Side-chain swaps in a nanobody against a PadR family protein

The target was the transcription regulator PadR N-terminal domain-containing protein from the Cyanobacteriota/Melainabacteria group.

Target sequence, possibly a single domain: MTELLILAILLNGEYTIYKIKQKIENNFSVFLSASFGSIHPAMKKLEKNGYISAKRKMSSGGQKSSTYSITIEGKEHFKKLMTSEINESPTYSNQLINIKMMLLDLLDENLRKNTINLIKKYYEIHLLTARELLETLKASSAKEKERNFFQITHLKNYTDNISRELNRIQGLS

Starting nanobody sequence: QVQLQESGGGLVQPGGSLRLSCAASGSILFIRRMGWYRQPPGKQREWVATITILGTAKYADSVKGRFAISRDNAKNTVYLQMNDLKPEDTAVYYCNAERRRGSSWGQGTQVTVSS

Nothing here was measured: the structures and the effects on binding are a prediction model's estimates, presumably sensible ones.

Design 1. The swap p.Ile31Arg (numbered sequentially along each chain) changed a CDR1 residue whose backbone hydrogen-bonded to target Asn12. It was predicted to impair binding severely, and the starting nanobody remained the best design so far. No reliable pose emerged. Arginine can make the same backbone bond, so its length or charge may have disturbed the loop.

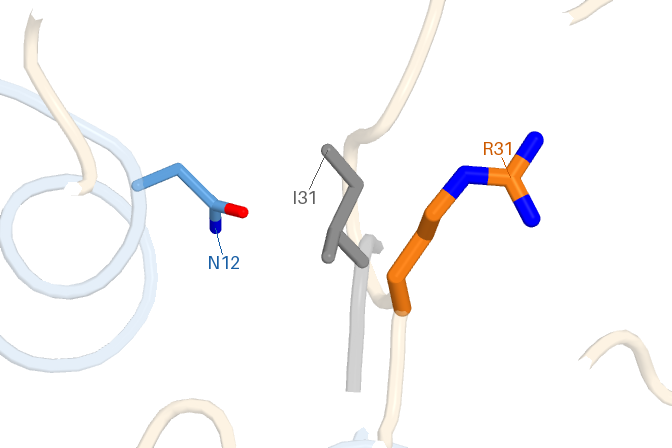
The site of p.Ile31Arg and target Asn12, with the old side chain in gray, the new one in orange and the target in blue. Each close-up shows one of several predicted models, with close polar atoms joined by dashes; the text follows the consensus of the predictions, so the two can differ.

Design 2. In CDR2, p.Ile53Val shortened a side chain that rested against target Leu11 and Leu106. The modelled interface improved, making this the best design so far, and Val53 was carried forward. Valine kept the contact with Leu11 but no longer reached Leu106. Losing one carbon while staying branched and hydrophobic may have let the loop sit more comfortably in a tight space.

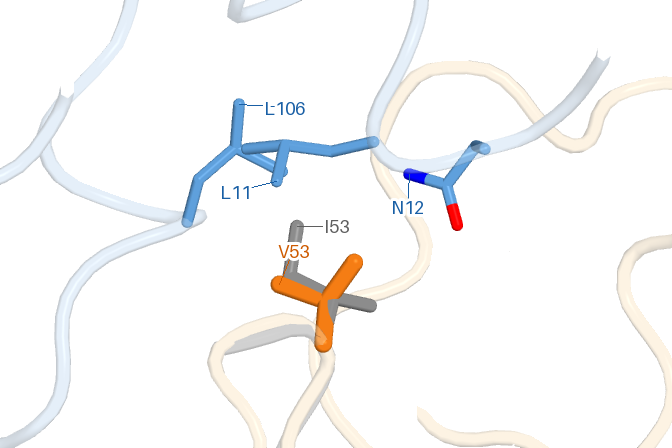
The swap p.Ile53Val beside target Leu11, Asn12 and Leu106.

Design 3. Two swaps came together, p.Ile28His in CDR1 and p.Thr56Arg in CDR2. The backbone of Ile28 had bonded to target Asn12, while Thr56 had hydrogen-bonded to target Asp108. Predicted binding fell sharply, and neither swap was kept. Arginine near an aspartate might look attractive, but the complex was too uncertain to show a salt bridge or to reveal which swap did the damage.

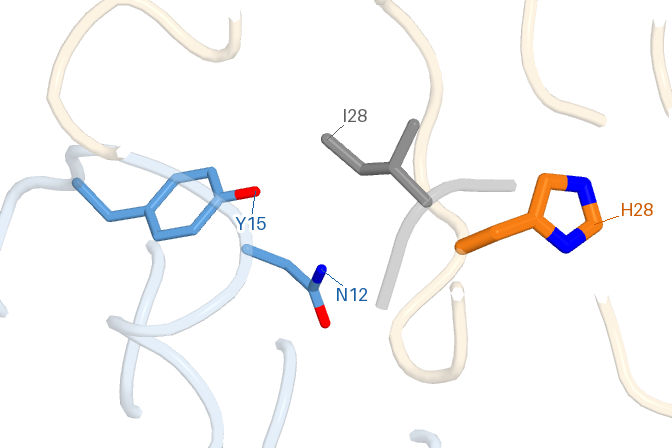
The swap p.Ile28His with target Asn12 and Tyr15.

Design 4. Neighbouring CDR1 residues changed in p.Ile28Leu and p.Leu29Arg. Both had bonded to target Asn12 through their backbones, and Leu29 also lay against target Ile9 and Asn27. The pair was predicted to impair binding greatly and was dropped. The nanobody could not be placed with confidence. A charge in place of the packed Leu29 seemed the likelier cause, although this design could not separate the two swaps.

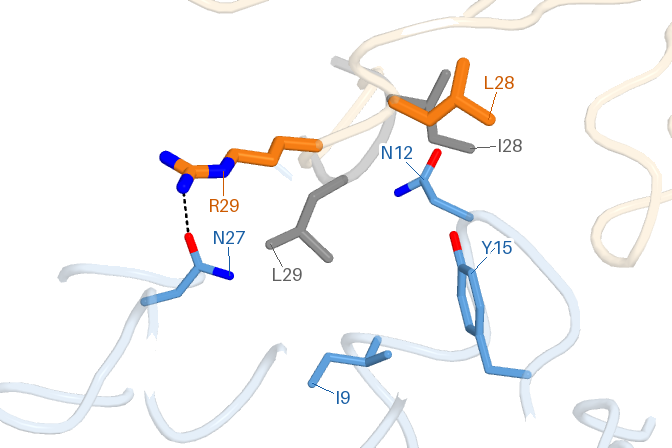
The swaps p.Ile28Leu and p.Leu29Arg among target Ile9, Asn12, Tyr15 and Asn27.

Design 5. This design combined p.Phe30Val in CDR1 with p.Val53Leu in CDR2. In the best design so far, Phe30 touched target Phe28 and Leu106, and Val53 touched target Leu11. The modelled interface deteriorated badly, leaving no dependable pose, and both swaps were discarded. Removing the ring could have left a gap, and enlarging residue 53 could have caused crowding; either might have sufficed.

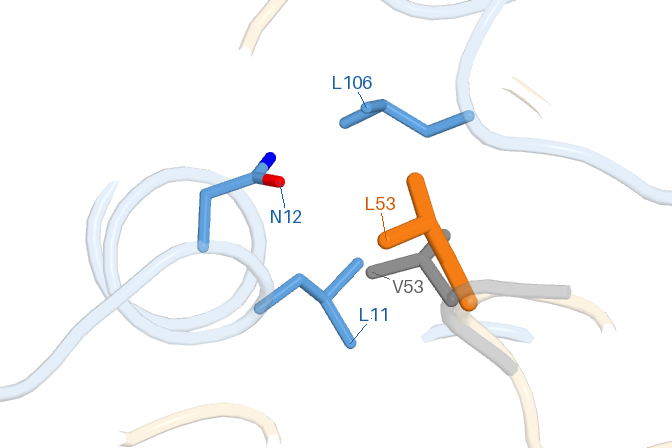
The swap p.Val53Leu near target Leu11, Asn12 and Leu106.

Design 6. The swap p.Leu54Phe put a ring on a CDR2 residue that nestled among target Leu11, Phe78, Lys79 and Leu107. Predicted binding was essentially unchanged, so Leu54 stayed. The ring kept the first three partners and exchanged Leu107 for target Lys75. Nanobody Asn73 gained hydrogen bonds to the backbone of target Leu10 and Gly13, but Phe30 lost target Leu106 and Thr52 lost target Asp108. These gains and losses plausibly cancelled.

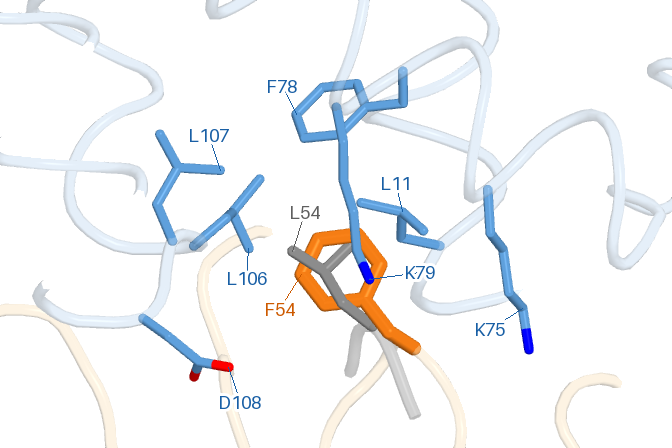
The swap p.Leu54Phe with target residues including Leu11, Lys75, Phe78, Lys79 and Leu107.

Design 7. In CDR1, p.Phe30Tyr added a hydroxyl to the ring lying against target Phe28 and Leu106, while p.Ile31Phe enlarged a residue whose backbone bonded to target Asn12. A large loss of binding was predicted, and the pair was set aside. No trustworthy arrangement of the two proteins was found. A polar group on a hydrophobic patch, extra bulk in the loop, or both could have been responsible.

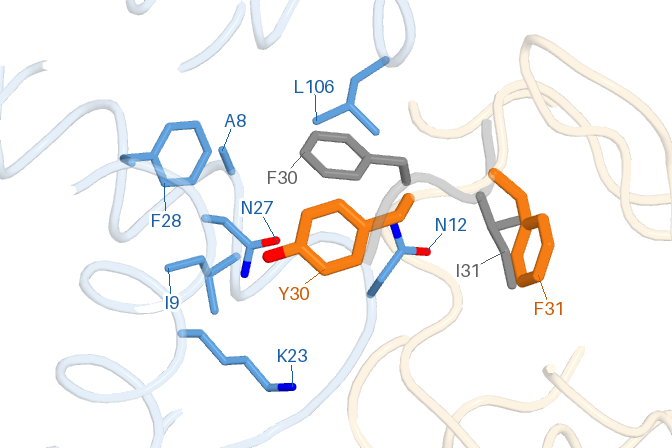
The swaps p.Phe30Tyr and p.Ile31Phe laid onto the earlier design's pose, with target residues including Asn12, Phe28 and Leu106.

Design 8. Here p.Ile28Leu was made alone, at a CDR1 position that met target Asn12 through its backbone. The modelled interface held steady, and Ile28 was retained. Leucine preserved that bond, and framework Asn76 gained one to the backbone of the same target residue. A backbone contact can evidently tolerate a similar side chain, which pointed to p.Leu29Arg as the main problem in design 4.

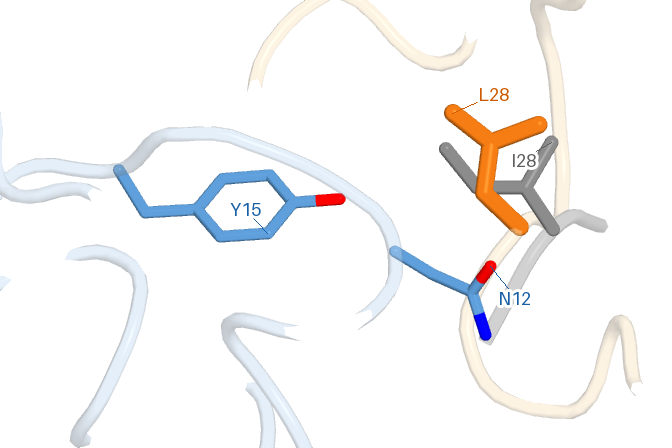
The swap p.Ile28Leu beside target Asn12 and Tyr15.

Design 9. With p.Val53Trp, the largest side chain replaced the small CDR2 residue touching target Leu11. This was predicted to impair binding drastically, and valine stayed. The model gave no convincing pose from which to read contacts. If even isoleucine was too large here, an indole ring probably could not fit without displacing the loop.

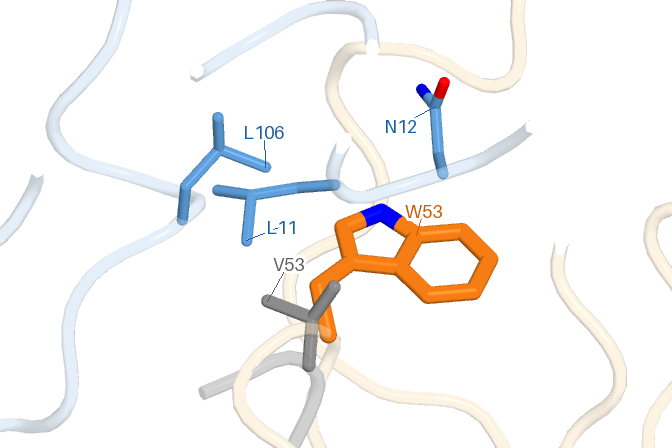
The swap p.Val53Trp with target Leu11, Asn12 and Leu106.

Design 10. The swap p.Phe30Ile removed the CDR1 ring that contacted target Phe28 and Leu106. The modelled interface deteriorated, and the swap was rejected. Isoleucine only grazed target Asp105. Although nanobody Arg32 gained a salt bridge to that aspartate, Leu29 lost target Ile9, Ile31 lost its bond to target Asn12, and framework Arg71 lost its bond to the backbone of target Leu11. The ring therefore seemed to position its neighbours as well as cover a hydrophobic patch.

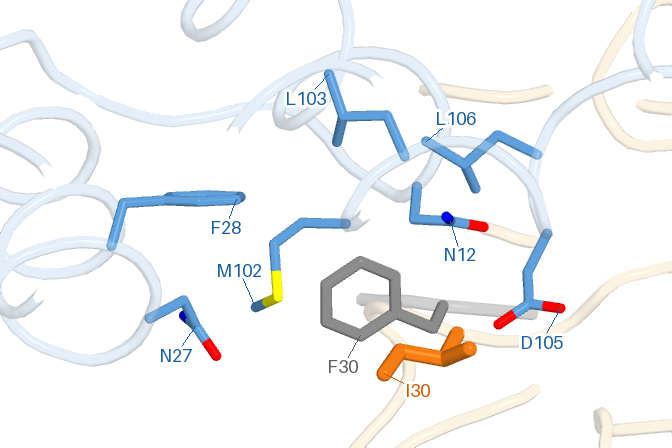
The swap p.Phe30Ile among target residues including Asn12, Phe28, Asp105 and Leu106.

Design 11. Proline entered CDR1 through p.Ile31Pro, where the backbone had hydrogen-bonded to target Asn12. Predicted binding dropped steeply, so Ile31 was kept. The placement of the nanobody was uncertain. Proline lacks an amide hydrogen and restricts the backbone, but arginine had also fared badly here, so the broader explanation may be that isoleucine supports the loop's shape.

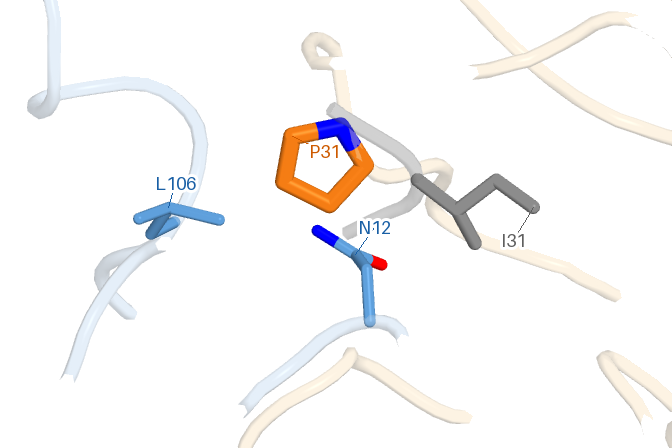
The swap p.Ile31Pro near target Asn12 and Leu106.

Design 12. The swap p.Leu54Gln introduced a polar amide where CDR2 met target Leu11, Phe78, Lys79 and Leu107. It was predicted to impair binding heavily and was not adopted. No credible complex resulted. Since phenylalanine had been tolerated, the site probably needed hydrophobic character more than an exact shape: burying an amide is costly unless it finds hydrogen-bond partners.

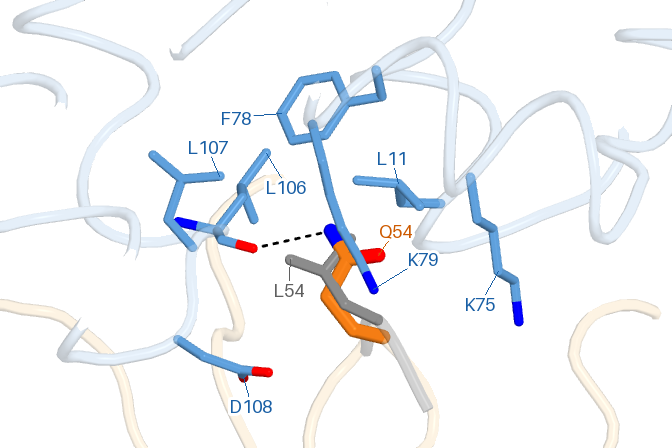
The swap p.Leu54Gln with target residues including Leu11, Phe78, Lys79 and Leu107.

Design 13. In p.Thr52Leu, a CDR2 threonine that both touched and hydrogen-bonded to target Asp108 became purely hydrophobic. The modelled interface deteriorated, and Thr52 remained. Leucine found no stable partner, while nanobody Thr56 lost its own bond to Asp108 and Phe30 lost target Leu106. Design 6 had shed the Thr52 contacts at no net cost, so the larger side chain may also have shifted the loop, with nothing gained in return.

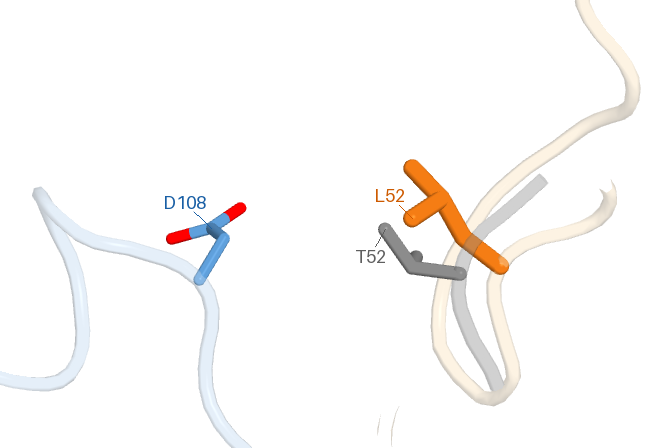
The swap p.Thr52Leu beside target Asp108.

Design 14. In CDR3, p.Arg100Gly removed a side chain that lay against target Asp105 and formed a salt bridge with it. The swap was predicted to improve binding, and Gly100 joined Val53 in the best design so far. Glycine made only a glancing contact with Asp105, and nanobody Asn76 gained a bond to the backbone of target Asn12. That bond had brought no benefit in design 8, so the contacts did not explain the improvement. Exposed salt bridges often contribute little, and glycine may have relaxed the loop.

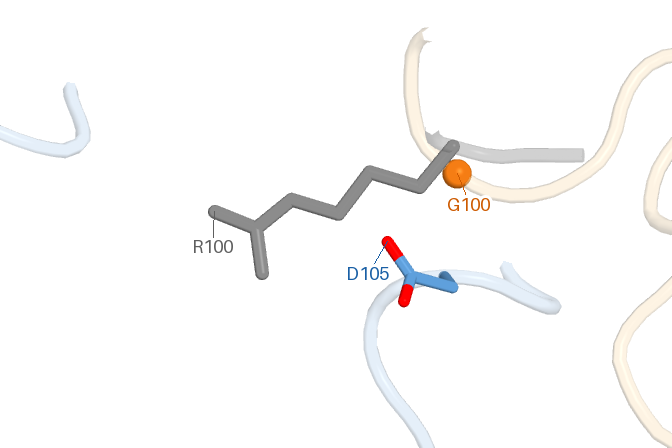
The swap p.Arg100Gly next to target Asp105.

Design 15. The swap p.Leu29Pro altered the CDR1 residue that leaned on target Ile9 and Asn27 and bonded through its backbone to target Asn12. The modelled interface deteriorated greatly, and leucine was retained. Proline kept the backbone bond but lost both packing contacts. Together with design 4, this suggested that the leucine side chain itself mattered, and that the hydrogen bond could not stand in for it.

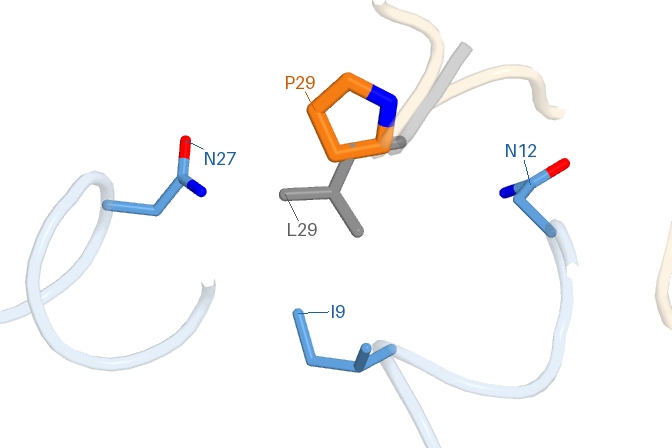
The swap p.Leu29Pro with target Ile9, Asn12 and Asn27.

Design 16. This time p.Val53Leu came alone, lengthening the CDR2 residue that sat against target Leu11. It was predicted to impair binding severely, so Val53 stayed. Leucine reached target Asn12 and Leu106 as well as Leu11, but framework Arg71 lost its bond to the Leu11 backbone and Asn73 lost target Ile70. The added contacts probably reflected crowding that displaced the framework, consistent with valine outperforming isoleucine and tryptophan too.

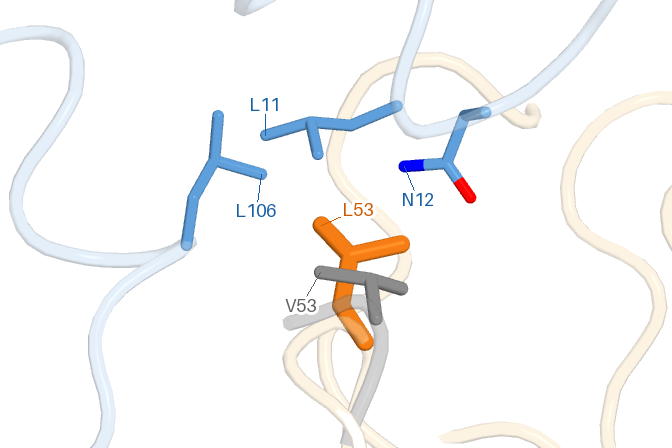
The swap p.Val53Leu among target Leu11, Asn12 and Leu106.

Design 17. Adjacent CDR2 residues changed in p.Leu54Phe and p.Gly55Asp. Leu54 had contacted target Leu11, Phe78, Lys79 and Leu107, whereas Gly55 had no consistent partner. The modelled interface improved, and both swaps were kept. Phe54 again traded Leu107 for target Lys75, which also formed a salt bridge with Asp55 and a hydrogen bond with the Val53 backbone. Nanobody Phe30 gained contact with target Asp105, but Thr52 and Thr56 let go of target Asp108, and Arg71 came near the like charge of Lys75. Since p.Leu54Phe alone had been neutral, the aspartate probably tipped the balance, although it was never tried alone and design 6 lacked Gly100.

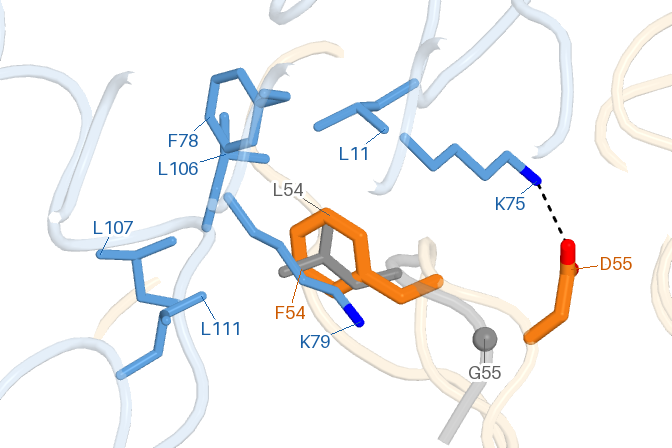
The swaps p.Leu54Phe and p.Gly55Asp with target residues including Leu11, Lys75, Phe78 and Lys79.

Design 17 was the best overall. It carried p.Ile53Val, p.Leu54Phe, p.Gly55Asp and p.Arg100Gly, had a confidently modelled interface, and was predicted to bind far better than the starting nanobody.

Final nanobody sequence: QVQLQESGGGLVQPGGSLRLSCAASGSILFIRRMGWYRQPPGKQREWVATITVFDTAKYADSVKGRFAISRDNAKNTVYLQMNDLKPEDTAVYYCNAERGRGSSWGQGTQVTVSS

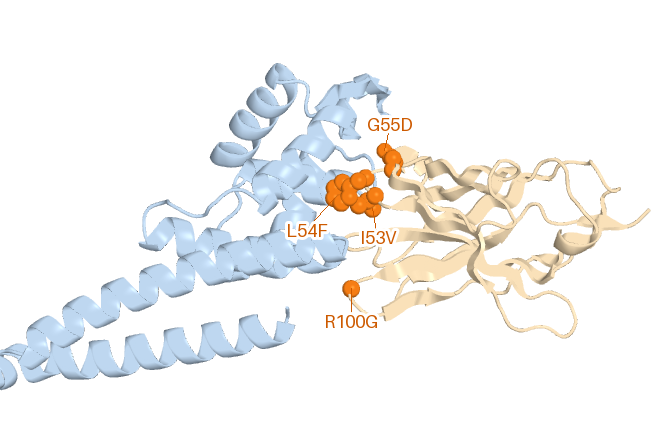
The whole final complex, with the target in pale blue, the nanobody in pale orange and the side chains that differ from the start as orange spheres.

Against this target, the predictions favored a CDR1 that offered backbone hydrogen bonds to target Asn12 from positions 28, 29 and 31, with Leu29 against target Ile9 and Asn27 and the Phe30 ring against target Phe28 and Leu106. Position 28 accepted leucine, while position 31 did best as isoleucine. In CDR2 they favored a small, branched valine at 53 against target Leu11, a hydrophobic leucine or phenylalanine at 54 and, alongside Phe54, an aspartate at 55 facing target Lys75. Framework Arg71, Asn73 and Ala74 also met the target from Leu10 to Glu14, but were never varied.

The predictions disfavored arginine or proline at nanobody positions 29 and 31, loss of the ring at 30, leucine at 52, extra bulk at 53 and a polar side chain at 54. The hydrogen bonds to target Asp108 could be traded away, and glycine at 100 did better than a salt-bridging arginine. Overall, the modelled interface seemed to reward a close, uncrowded fit more than added contacts.